Student: The target is a bacterial transcriptional regulator of the BlaI/MecI/CopY family: MQKITESEMIIMDIIWSANDKVTSAYVLDHLPKEVRWKTTTVTTFLSRLTGRGILTIVEKHGRSNYYLPTMTKEEYALLVTRDAMLETGIGAIKRLISSLYKSNDISKKNISSLKEWLSEEGYKK

The starting binder is a nanobody: QLQLVESGGGLVQAGGSMRLSCAASRNTYAYTVGWHRQAPGKQRELVAKILGTSTDYADSVKGRFTISRDNTKNTVYLQMNSLKVEDTAVYYCAAKTLVGLLEYWGQGTQVTVSS

The two are predicted to dock like this:
């Protein structure tokens, strides 16, 4: 499955948080303040996500398309995780932890806590 | 994390009517929501489903059962009319997206149709 890019994820987080089908205008109104995309940028992303089967158009009214996601954020995470696990189970986990540590997304305190937890549980299976 | 809770089941005489409700913990507009049933000793079967405004029914219930949706209450209904003894089953509400990798199920509600 093709991965959602960082820029596309901004769009998808808005859509996954919506309580109904959305238009490009809705997405524009909900962009984070630091994101200053124009309408054409948003419609291009929506068109690409639709062409990849991540969104579907459920209604057209005038010039507006109404979009729904074809999957939840949880389902997307499962598909991405499945692809990683198909390589290797433990290998993928090791790479993830290493990446988080190198990017400072996980601290030395977090690593120490994980080590302590593993020792206490004896990792019972 | 979608929670579904069925209600409205119970005992009814043949020929009677009953309305089941499936209350969701959040909006289910992007989900196909379906009613399934399982009679003792039988496989669970789809009874009716709704996605957006599109509905579909099992042949055994066409013309007698109606599925509907109230998005303001996050609730899907199954109106059951002209009930028969063979409609006796546990009725389950289920929801899944178009991809359908995850399925969410309610606990079920018993419907018993007496002759």
């Amino acid at each position: 499955m093709q991965k959602i890019t960082e820029s596309e994820m901004i769009i998808m987080d808005i859509i996954w948080s919506a309580n109904d089908k959305v238009t490009s205008a809705y997405v524009l109104d909900h962009l984070p303040k630091e994101v200053r995309w124009k309408t054409t940028t948003v419609t291009t992303f929506l068109s690409r996500l639709t062409g990849r089967g991540i969104l579907t158009i459920v209604e057209k009214h005038g010039r507006s398309n109404y979009y729904l996601p074809t999957m939840t954020k949880e389902e997307y995470a499962l598909l991405v995780t499945r692809d990683a696990m198909l390589e290797t189970g433990i290998g993928a986990i090791k790479r993830l932890i290493s990446s988080l540590y190198k990017s400072n997304d996980i601290s030395k305190k977090n690593i120490s806590s994980l080590k302590e937890w593993l020792s206490e549980e004896g990792y019972k299976k | 994390q979608l929670q579904l809770v069925e209600s409205g089941g119970g005992l009814v005489q043949a020929g009677g009517s009953m309305r089941l409700s499936c209350a969701a913990s959040r909006n289910t507009y992007a989900y196909t929501v379906g009613w399934h049933r399982q009679a003792p000793g039988k496989q669970r079967e789809l009874v009716a489903k709704i996605l957006g405004t599109s509905t579909d029914y099992a042949d055994s219930v066409k013309g007698r059962f109606t599925i509907s949706r109230d998005n303001t209450k996050n609730t899907v209904y199954l109106q059951m009319n002209s009930l028969k003894v063979e409609d006796t089953a546990v009725y389950y509400c289920a929801a899944k997206t178009l991809v359908g990798l995850l399925e969410y199920w309610g606990q079920g509600t018993q419907v018993t149709v007496s002759s």

How does it sit?

Tutor: The structures and binding changes here all come from a computational model judging predicted interfaces, with nothing measured. Numbering runs sequentially along each chain, without an antibody scheme.

In the binder's CDR3, T97 and the backbones of L98 and V99 hydrogen-bond to the backbone of target T70. Target E75, on a helix, takes hydrogen bonds from binder T97 and the backbones of L101 and L102, and those two leucines lie against that helix. In CDR1, N27 bonds to the backbone of target N19, Y29 rests on target K21 and L68, A30 also meets L68, and Y31 touches target T72.

Each design is made from the best so far, the reference, and compared with it.

Student: Is L to F at position 101 likely to be harmful to binding?

Tutor: Yes, it is predicted to be harmful. The leucine fits against target E75, L78 and L79, while the phenylalanine design has no reliable pose. A broad, rigid ring may fit this helical surface poorly.

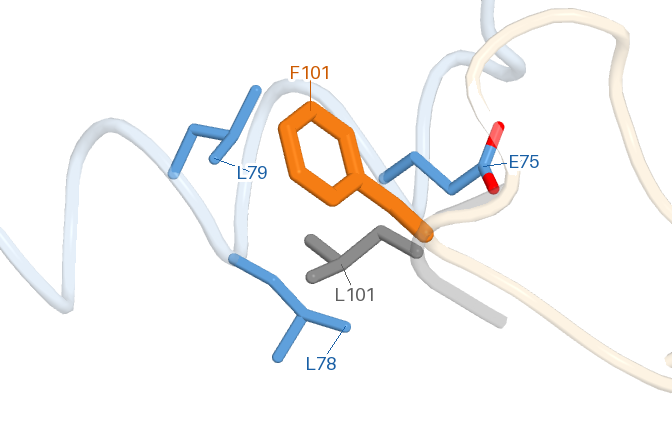
L to F at position 101 is overlaid on the reference pose, with the old side chain gray, the new one orange, and target E75, L78 and L79 blue. Dashes in these pictures mark polar contacts in a single prediction; only those that persist from model to model count as bonds in the text.

Student: Is binding lost with V to H at position 99?

Tutor: Yes, predicted binding declines. Besides its backbone bond, the valine nestles against target T70 and M71. With histidine, the model cannot place the binder confidently, perhaps because a larger, polar ring is a poor partner for methionine.

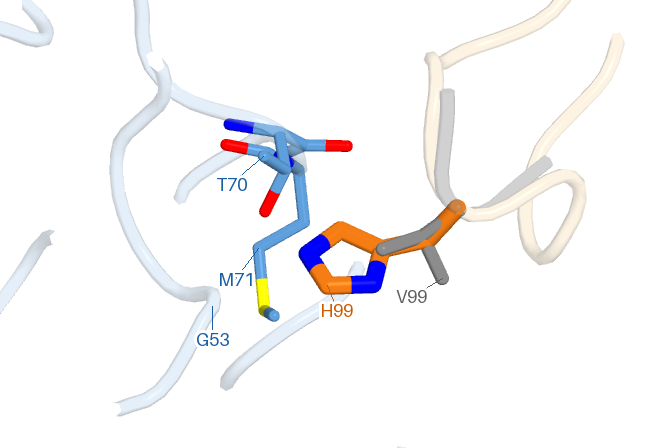
V to H at position 99 is overlaid on the reference pose near target G53, T70 and M71.

Student: Say whether V to A at position 99 raises binding.

Tutor: It doesn't; it lowers it in the model, and the pose is again uncertain. Alanine could make the same backbone bond but offers less surface to target T70 and M71. Together with histidine, it suggests that valine's size and nonpolar shape matter.

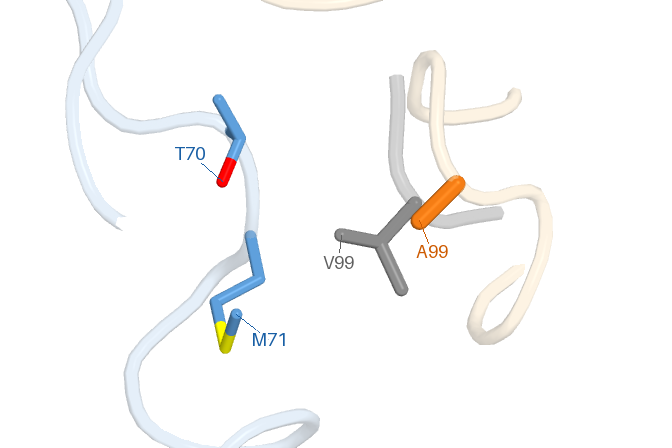
V to A at position 99 is overlaid on the reference pose beside target T70 and M71.

Student: Is T to Y at position 97 likely to hurt?

Tutor: Yes, weaker binding is expected. Threonine links the backbone of target T70 with E75 through hydrogen bonds while touching M71. No dependable pose emerges for tyrosine, whose hydroxyl probably reaches too far to do that job.

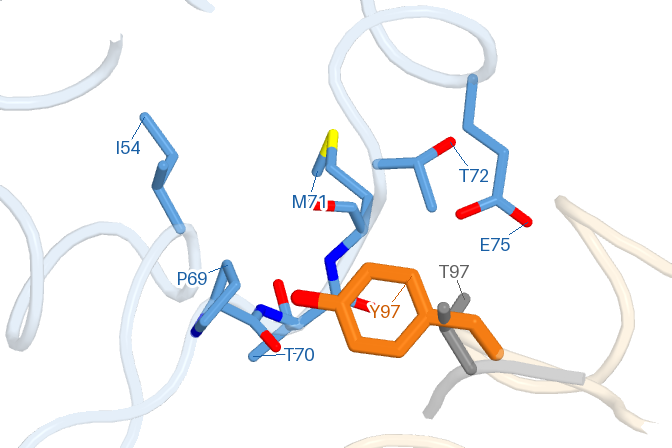
T to Y at position 97 is overlaid on the reference pose among target residues including T70, M71 and E75.

Student: Is binding lost with L to S at position 98?

Tutor: Yes, computed binding declines. The leucine lies against target T70 and pairs with its backbone, whereas the serine design cannot be placed with confidence. Nonpolar bulk may help shelter that backbone bond. The starting design is still the reference.

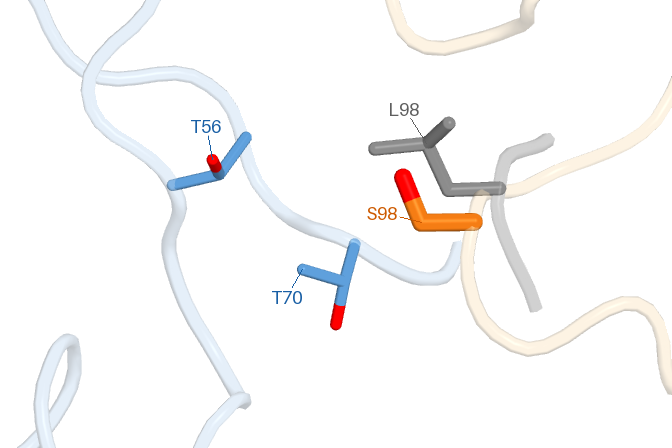
L to S at position 98 is shown with target T56 and T70.

Student: Say whether R to P at position 26 raises binding.

Tutor: It does in the prediction, and this becomes the reference. Neither residue keeps contact with the target, but other binder residues adjust. N27 trades its packing and its bond to the backbone of target N19 for a different hydrogen bond to that residue. Binder Y29 now touches N19 too, and binder L102 reaches target E74. Proline restricts the backbone, so it may help by shaping CDR1.

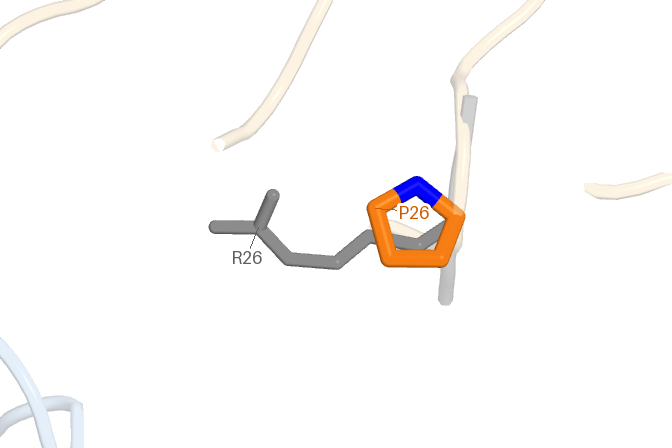
R to P at position 26 is shown with the old binder overlaid on the new pose and no target residue nearby.

Student: Is T to V at position 28 likely to be harmful?

Tutor: No, it is predicted to be about neutral, so the reference stays. The side chains are similar in shape, and neither steadily touches the target. Binder Y29 gains contact with target K21 while binder N27 loses its bond to target N19, which may balance out.

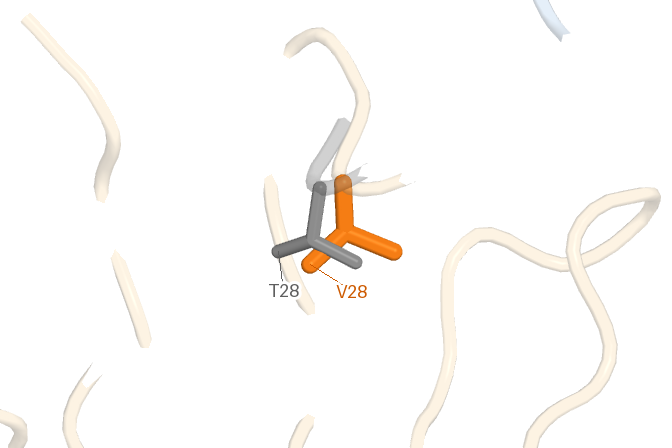
T to V at position 28 is shown with no target residue close enough to draw.

Student: Is binding lost with L to F at position 102?

Tutor: No, the model has it gained, and the edit is kept. Phenylalanine stays against target E75 and L78, giving up leucine's contact with E74 and its backbone bond to E75. Binder N27 also loses its bond to target N19, and binder L101 its contact with target L78. The ring may cover the helix better, but these losses don't explain the gain.

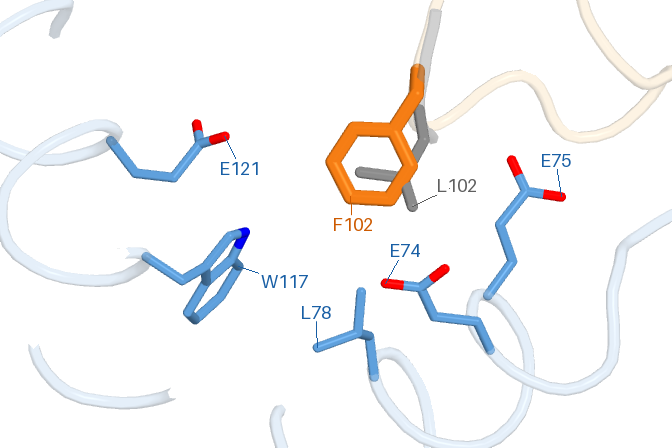
L to F at position 102 is shown with target E74, E75, L78, W117 and E121.

Student: Does L to A at position 101 raise binding?

Tutor: It doesn't; predicted binding falls sharply. In the reference, leucine rests on target E75 and L79, and with alanine there is no trustworthy pose. A methyl group is probably too short to fill that space.

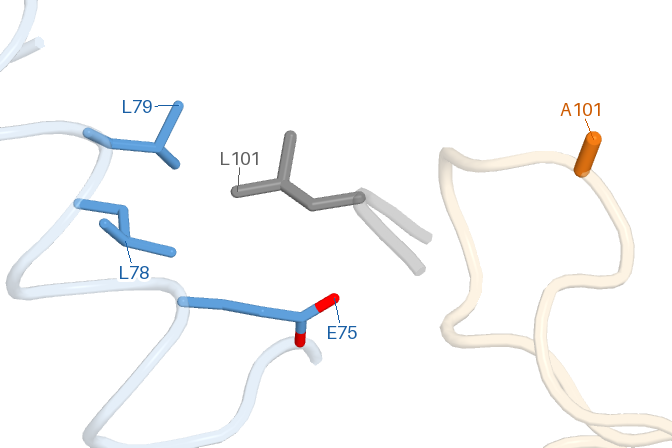
L to A at position 101 is overlaid on the reference pose by target E75, L78 and L79.

Student: Take T to V at position 28, T to L at position 32 and T to G at position 53 together. Are they likely to harm binding?

Tutor: No, they are predicted to be beneficial, and all three enter the reference. Binder T53, in CDR2, only grazes target V58 and E59, and glycine makes no lasting contact. Positions 28 and 32 have none before or after. Elsewhere, binder L101 gains target L78 and W117, and binder F102 gains target I106. That added nonpolar packing may help, but no single edit can take the credit, and the valine alone is about neutral in an earlier reference.

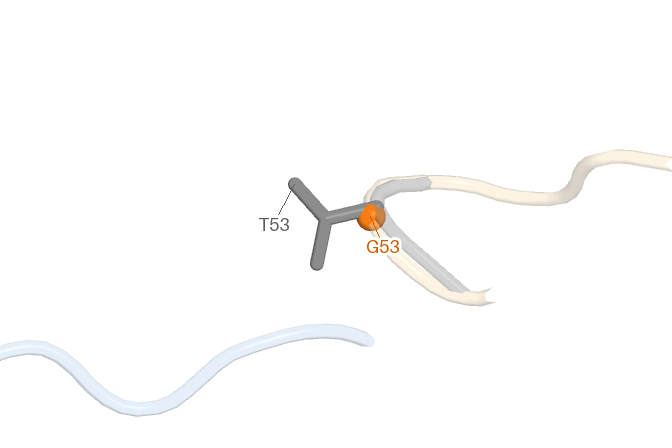
T to G at position 53 is shown with the old binder overlaid on the new pose and no target residue nearby.

Student: Is binding lost with A to P at position 30?

Tutor: No, a gain is predicted, making this the reference. Alanine touches target P69, while proline spans L68 and P69. Binder Y29 and Y31 gain target P69 and T72 respectively, and the backbone of binder G52 bonds to target K21, though CDR3 lets go of target I106, N110 and W117. The ring plausibly adds nonpolar surface against the strand while steadying CDR1.

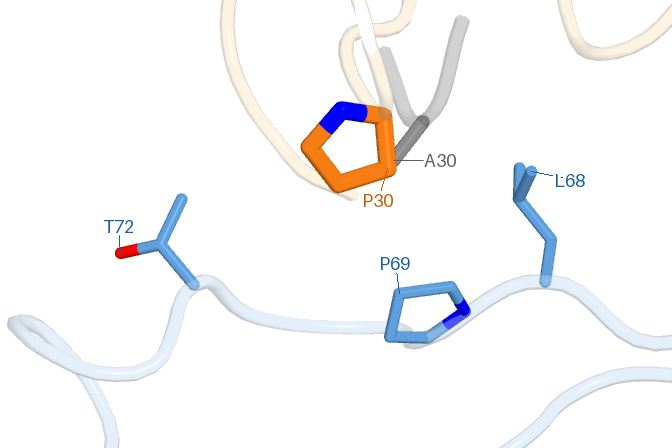
A to P at position 30 is shown with target L68, P69 and T72.

Student: Say whether G to Q at position 52 raises binding.

Tutor: It doesn't; it lowers modelled binding. Glutamine lies against target K21 and L68, but glycine's backbone bond to K21 goes. Binder Y29 gains a bond to the backbone of target D20, while the binder's framework N71 loses one to that of target N19. Glycine may allow a close approach that the added packing cannot replace.

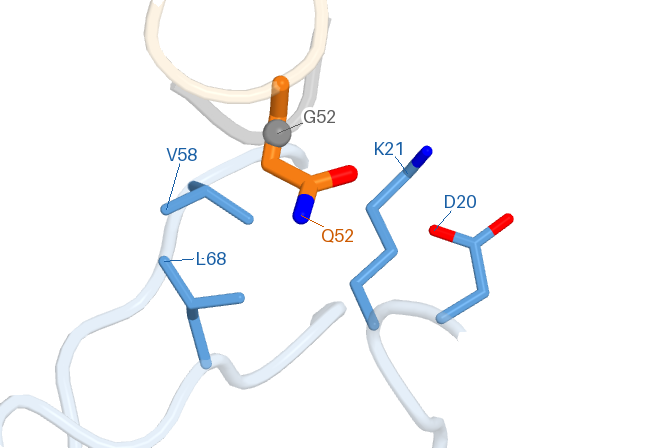
G to Q at position 52 is shown with target D20, K21, V58 and L68.

Student: Is Y to H at position 31 likely to be harmful?

Tutor: Yes, the model expects harm. Tyrosine leans on target T72, whereas histidine holds no steady contact and the binder sits differently. The larger ring may help set the binder's orientation.

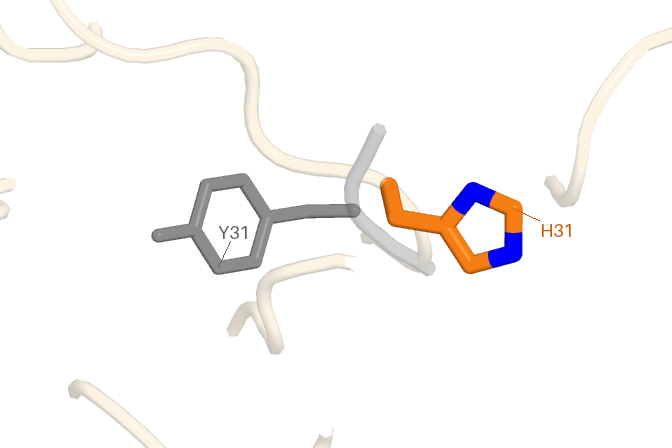
Y to H at position 31 is shown with the old binder overlaid on the new pose and no target residue in range.

Student: Is binding lost with L to N at position 101?

Tutor: Yes, predicted binding declines steeply, and no pose is reliable. Asparagine is near leucine in size, so its polar amide is probably a poor substitute for hydrocarbon against target L79 and the stem of E75.

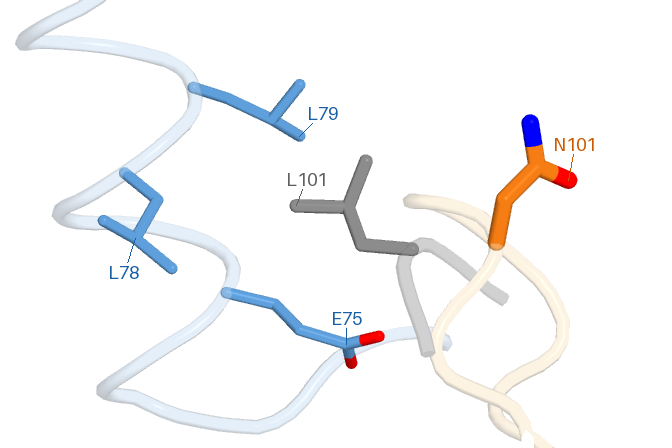
L to N at position 101 is overlaid on the reference pose by target E75, L78 and L79.

Student: Does L to D at position 101 raise binding?

Tutor: It doesn't; computed binding is far lower, and the placement is uncertain. Aspartate likely forfeits the same packing and brings a negative charge near target E75. Neutral asparagine also fares badly, so repulsion is at most part of the reason.

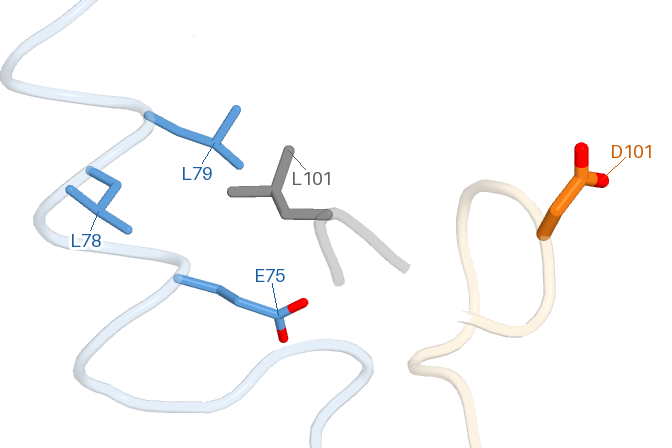
L to D at position 101 is overlaid on the reference pose by target E75, L78 and L79.

Student: Are P to A at position 30, F to L at position 102 and E to D at position 103 together likely to be harmful?

Tutor: Yes, a large loss is predicted. Alanine keeps target P69 but drops L68, leucine regains target E74 and the backbone bond to E75, and neither acid at position 103 has a steady contact. Binder L51 leaves target L68, and binder G52 and N71 lose their bonds to target K21 and N19. Undoing two helpful edits probably contributes, but the share of each of the three is unknown.

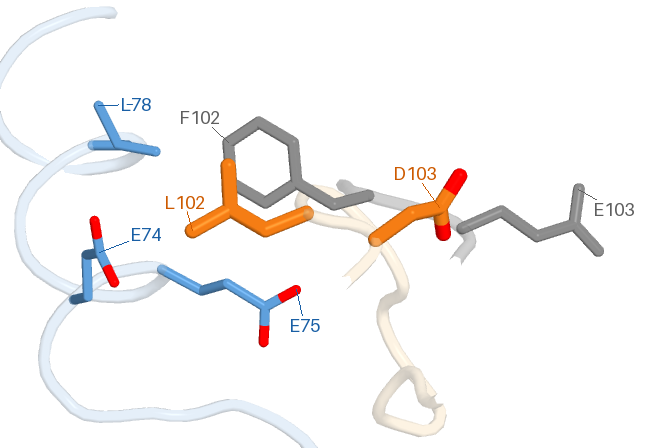
F to L at position 102 and E to D at position 103 are shown with target E74, E75 and L78.

Student: Which design is best overall?

Tutor: The one carrying P26, V28, P30, L32, G53 and F102. Its modelled interface is confident, and it is predicted to bind far better than the start: QLQLVESGGGLVQAGGSMRLSCAASPNVYPYLVGWHRQAPGKQRELVAKILGGSTDYADSVKGRFTISRDNTKNTVYLQMNSLKVEDTAVYYCAAKTLVGLFEYWGQGTQVTVSS

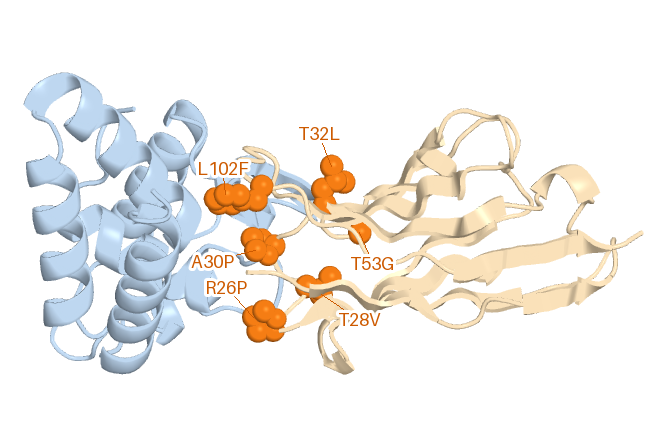
The final complex shows the target in pale blue and the binder in pale orange, with side chains that differ from the start as orange spheres.

Student: So what does this target want from a binder?

Tutor: The predictions favor a CDR3 that pairs with the backbone of target T70 and covers the helix at E75, L78 and L79. On the binder, that means a small hydrogen-bonding threonine at 97, branched nonpolar side chains at 98, 99 and 101, and an aromatic ring at 102. Around target K21, L68, P69 and T72, they favor the binder's proline at 30, tyrosine at 31 and glycine at 52. Binder Y29 makes broad contact there, though no edit tests it, and proline at 26 seems to help indirectly.

They disfavor shrinking binder L98 or V99, putting rings at 97, 99 or 101, and using histidine at 31 or glutamine at 52. Above all, they warn against a tiny, polar or acidic side chain at 101.